Designing a minibinder against a Bacilli thioesterase

A phenylalanine on a helix near the target's C-terminus offers a broad, nonpolar ring for a binder to lean on. The target is a thioesterase from Bacilli, possibly one domain of it, and the binder is a 92-residue miniprotein.

Target sequence: MDKTVIEIKGLYTLQPRFSDFDSYGIAHHGKYLYWLEEARFDFIRKYFGEDEEHSIHMYKFPLTNQYLKYIKSFKPECTVAIRYNLKGDLISNKFQFFYRLFDNKNQLCCKGMTTHVLLDDKGNLVKELPDVISERLIKIDFTQKNTKDAED

Starting binder: GVDVDAMTEEQLLAELQKLSPDEVAKIARKSGGFPPSTPKSEIVRLVREAVRELLAGEPPTVKGVDENGNEFPVTEAIPYIFYFLKKFLKRR

All structures and outcomes here are computed, and none has been checked by experiment. Initially, the binder's fourth helix lies against the target's nonpolar L90, I91, I138 and F142 (that phenylalanine), and reaches its acidic E128, D131 and E135. Each mutant is made from and compared with the reference, meaning the best design so far. Mutated positions always belong to the binder.

1. What does F to R at position 84 do? Predicted binding is weaker. The phenylalanine, on the fourth helix, rests against the target's D131, S134, E135 and I138, whereas the arginine mutant cannot be placed reliably. The nearby acids might seem to invite a positive charge, but a flat, nonpolar ring probably fits this helical surface better.

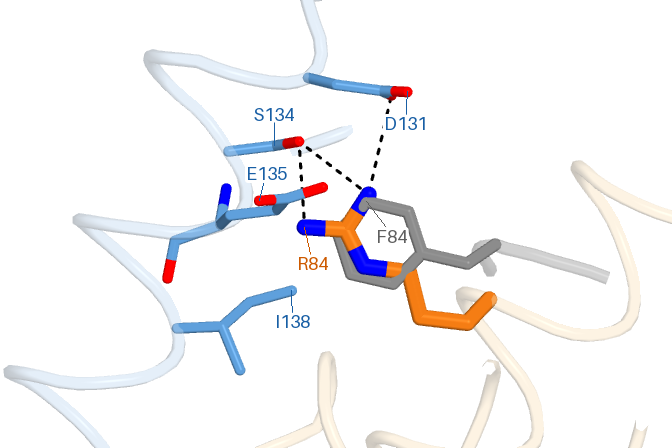
F to R at position 84 beside the target's D131, S134, E135 and I138, with the old side chain gray, the new one orange and target residues blue. These views use one predicted model apiece and draw its polar contacts as dashes; the text goes by what most predictions agree on, which may be fewer bonds.

2. How does the fourth helix fare with Y to F at position 80, K to R at position 87 and K to R at position 90? Predicted affinity increases, and this mutant becomes the reference. Without its hydroxyl, residue 80 loses a hydrogen bond to the target's D141, but adds T4 and I6 to its packing against L90, I138 and F142. Both arginines form new salt bridges with the target's E128, and the binder's Y83 gains a hydrogen bond to S134. Wider packing and better charge pairing may both help, though their contributions cannot be separated.

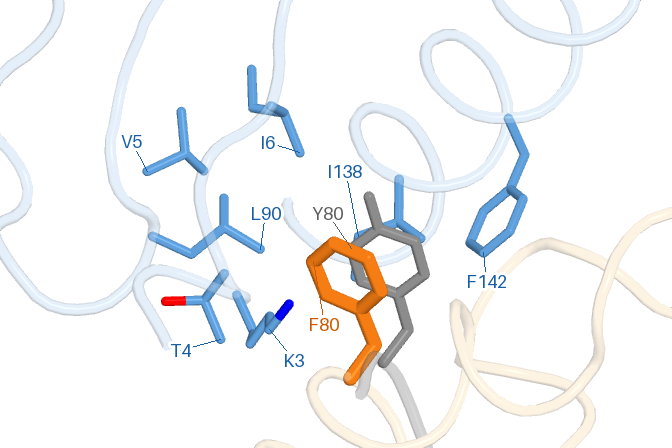
Y to F at position 80, with the target's K3, T4, V5, I6, L90, I138 and F142.

3. Does S to A at position 31 matter? The mutation is predicted to be neutral, so the reference stays. This second-helix serine only grazes the target's I138 and F142, and alanine still brushes I138. The hydroxyl seems to contribute little.

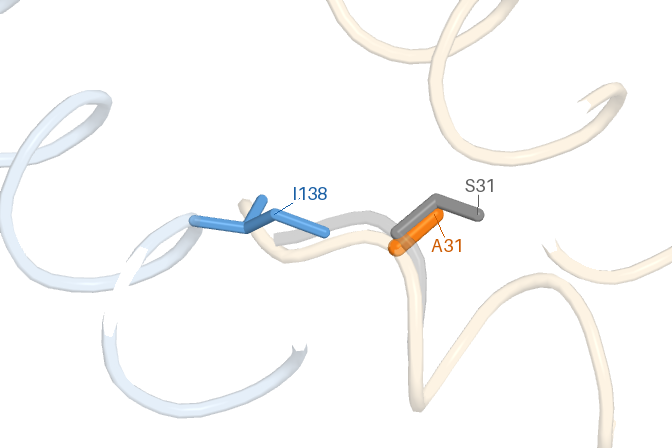
S to A at position 31, near the target's I138.

4. What follows from E to L at position 76, A to G at position 77 and F to L at position 84? The mutant is predicted to bind far worse. Residues 76 and 77 had only marginal contact with the target's F142, while F84 was well packed, and now no dependable complex emerges. Leucine may fill the ring's space poorly, and glycine may loosen the fourth helix, but neither change is tested alone.

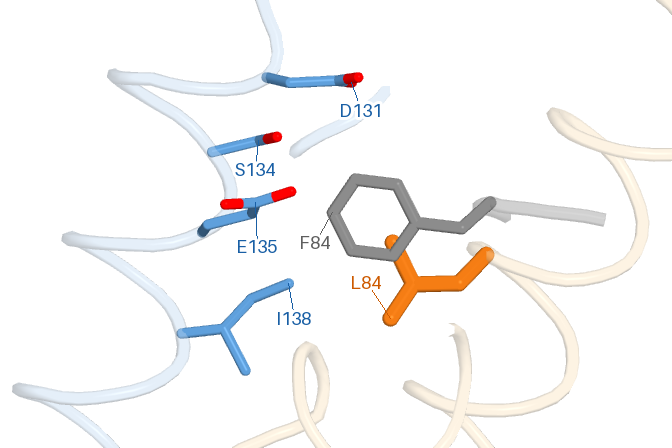
F to L at position 84, with the target's D131, S134, E135 and I138.

5. What about P to H at position 79, F to Y at position 80 and Y to W at position 83? Predicted binding is much weaker. In the reference, these fourth-helix residues cover the target's K3, T4, I6, L90 and I91, among others, and Y83 hydrogen-bonds to S134. The mutant's placement is uncertain. Since the starting design accommodates tyrosine at 80, the bulky tryptophan, the histidine or the combination is more suspect.

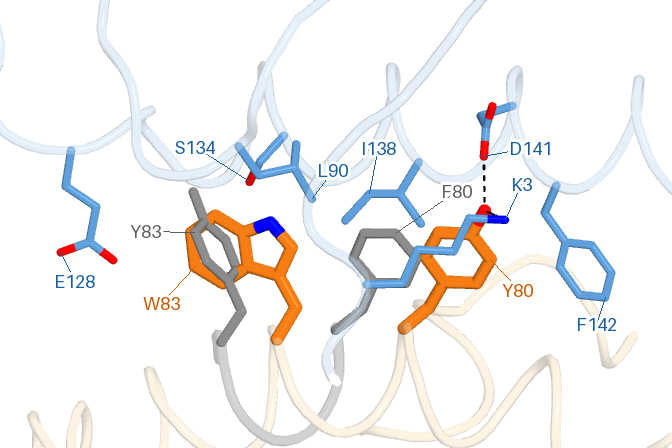
F to Y at position 80 and Y to W at position 83, with the target's K3, L90, E128, S134, I138, D141 and F142.

6. How does K to S at position 30 turn out? It is predicted to be deleterious. The second-helix lysine forms a salt bridge with the target's D131 and lies against E135. Serine hydrogen-bonds to E135 but loses the bridge. Elsewhere, the binder's F84 loses contact with D131, and its D66 loses a hydrogen bond to the target's N146. A short, neutral side chain appears to be a poor substitute beside these acids.

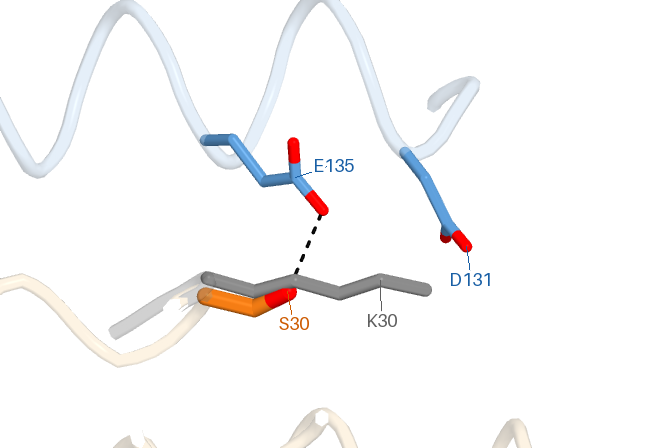
K to S at position 30, with the target's D131 and E135.

7. What is the effect of R to S at position 91? Predicted affinity decreases. From the end of the fourth helix, arginine pairs with the target's D131, while serine makes no lasting contact. The hydrogen bond from the binder's D66 to the target's N146 also disappears. The lost charge and reach are the likeliest explanation.

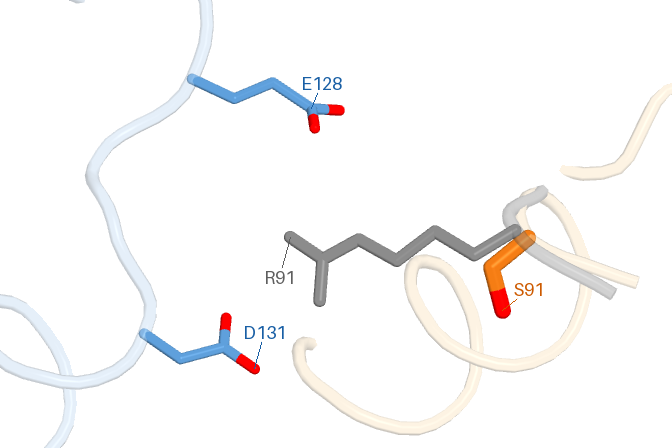
R to S at position 91, with the target's E128 and D131.

8. What happens with G to I at position 33, N to D at position 70 and R to K at position 90? This mutant is far inferior by the score. The loop isoleucine packs against the target's F142, which glycine only skimmed, and lysine keeps the salt bridge to E128. However, strand residue 70 loses its hydrogen bond to the backbone of the target's N146, plausibly because aspartate lacks asparagine's donor group. The binder's D66 also lets go of N146, and its F80 leaves T4 and I6. Gains elsewhere, including a bridge from the binder's K30 to the target's E135, do not compensate, and no single mutation can be blamed.

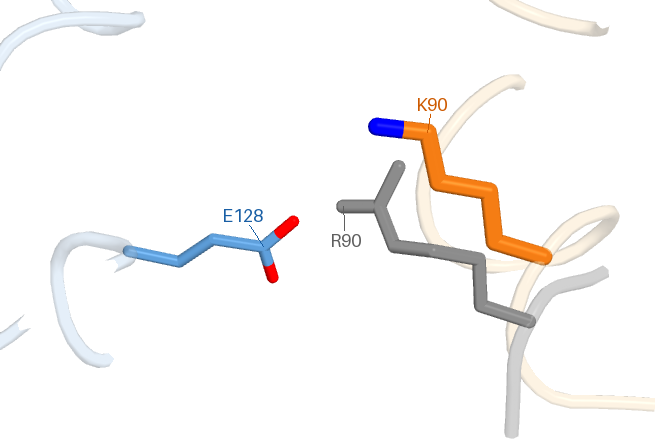
R to K at position 90, beside the target's E128.

9. What comes of F to E at position 80? Predicted affinity decreases sharply. The ring nestles among the target's T4, I6, L90, I138 and F142, and with glutamate no convincing bound arrangement is found. This largely nonpolar patch accepts phenylalanine or tyrosine, but probably penalizes a charge that must shed water to enter.

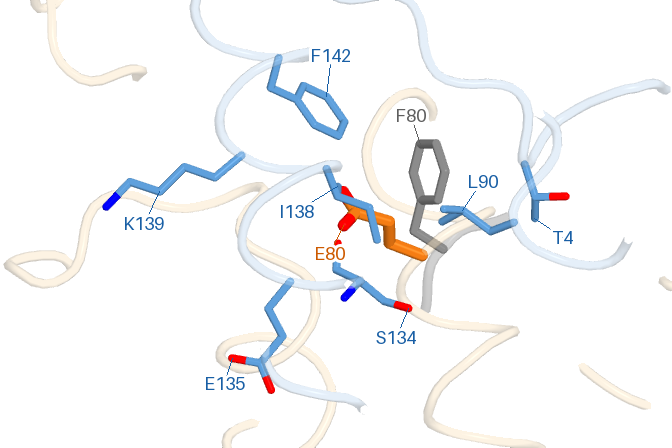
F to E at position 80, overlaid on the reference's pose, with the target's T4, L90, S134, E135, I138, K139 and F142.

10. How does G to L at position 32 compare? The mutant is predicted to bind worse. The loop glycine sits lightly against the target's I138, K139 and F142, yet the larger leucine holds no stable contact. The loop may need glycine's small size or backbone freedom to approach closely.

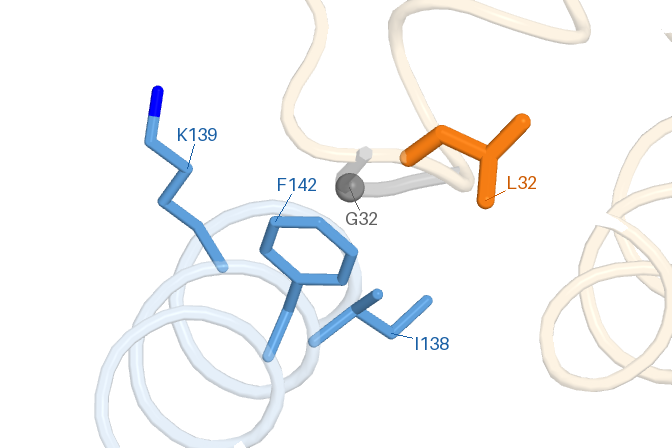
G to L at position 32, with the target's I138, K139 and F142.

11. And R to N at position 91? Predicted binding is weaker. Like serine, asparagine gives up the salt bridge to the target's D131 and finds no steady replacement. Together, the two mutants suggest that polarity alone is insufficient here.

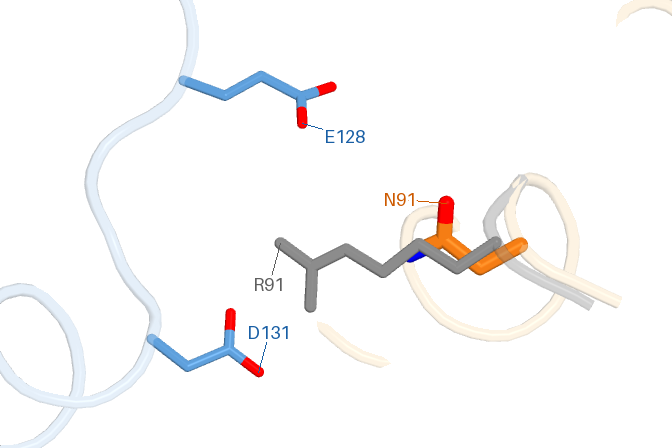
R to N at position 91, with the target's E128 and D131.

12. What does R to Y at position 87 bring? It is predicted to be strongly deleterious. This fourth-helix arginine bridges the target's E128 and D131 and hydrogen-bonds to the backbone of L129. With tyrosine, the binder has no well-defined position on the target. Lysine also works here in the starting design, so a flexible, positive side chain seems to be what the acids need.

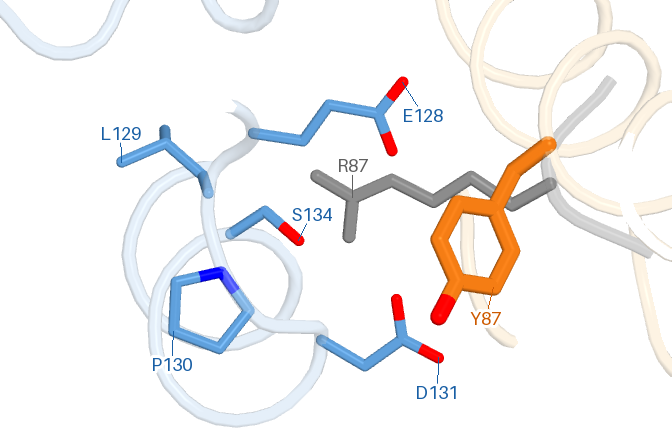
R to Y at position 87, with the target's E128, L129, P130, D131 and S134.

13. Does E to D at position 9 make a difference? The mutant is predicted to bind better and becomes the reference. On the first helix, glutamate hardly reaches the target's M1, whereas aspartate packs against it and hydrogen-bonds to its backbone. The charge is unchanged, so the shorter side chain may simply place its carboxylate better.

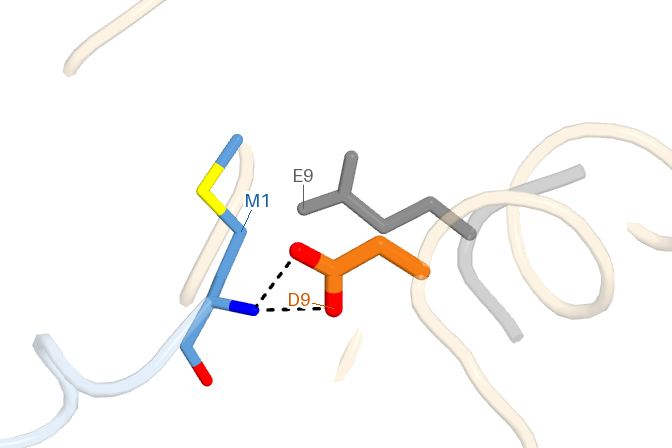
E to D at position 9, beside the target's M1.

14. What results from A to Q at position 77? The mutation is predicted to be beneficial and is carried into the reference. Alanine, on the fourth helix, makes only glancing contact with the target's F142. Glutamine packs against that ring, and the binder's D66 now does too. The longer side chain probably fills spare room while its amide can stay near water.

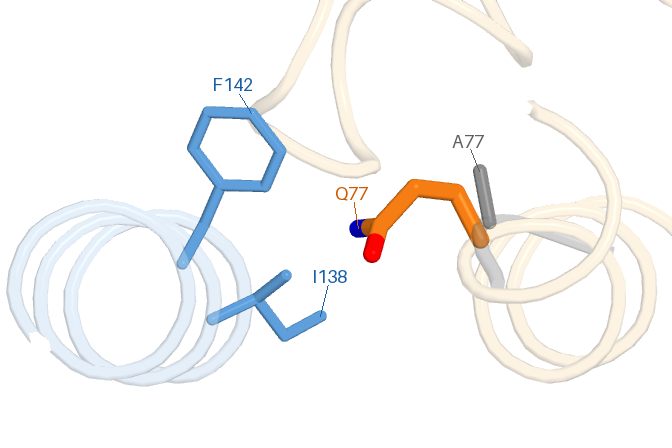
A to Q at position 77, with the target's I138 and F142.

15. How do D to E at position 66, E to A at position 67 and F to I at position 72 fare together? Predicted binding is far weaker. Strand residue 66 retreats from the target's F142, loop residue 67 loses its salt bridge to K139, and strand residue 72 exchanges F142 for N146. Uncovering the ring and losing the charge pair could both matter, but their effects are not isolated.

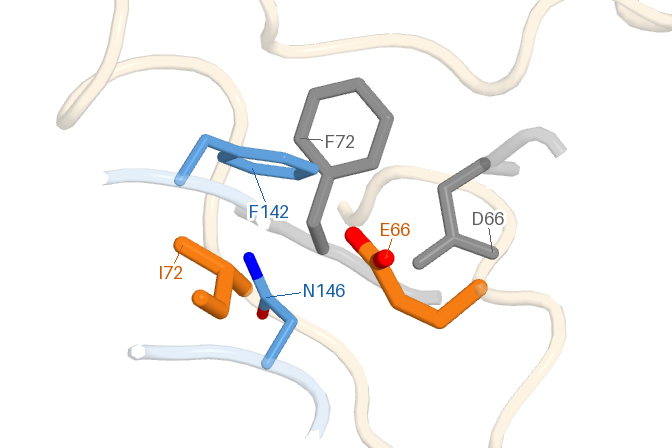
F to I at position 72 and D to E at position 66, with the target's F142 and N146.

The best design overall is mutant 14, predicted to bind far better than the start. It carries E to D at position 9, A to Q at position 77, Y to F at position 80, and K to R at positions 87 and 90.

Final binder: GVDVDAMTDEQLLAELQKLSPDEVAKIARKSGGFPPSTPKSEIVRLVREAVRELLAGEPPTVKGVDENGNEFPVTEQIPFIFYFLKRFLRRR

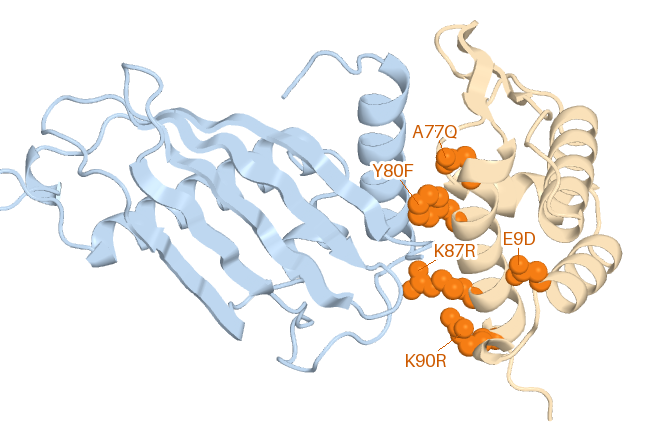
The final complex, with the target pale blue, the binder pale orange and side chains that differ from the start as orange spheres.

What does this target want from a binder? The predictions favor a helix with aromatic side chains at 80, 83 and 84, covering the target's T4, I6, L90, I91, S134 and I138. They also favor long, positive side chains at binder positions 30, 87, 90 and 91, facing the target's E128 and D131.

Around that core, the preferred design surrounds the target's F142 with D66, F72 and Q77, and pairs its E67 with the target's K139. A short acid suits binder position 9, which in the final model forms a salt bridge with the target's K3. Glycine suits position 32, where the backbone hydrogen-bonds to the target's K139.

The predictions argue against glutamate at 80, arginine at 84, tyrosine at 87, leucine at 32, and short, neutral side chains at 30 or 91. Mutations that fared poorly only in combination call for caution, but their individual effects remain unknown.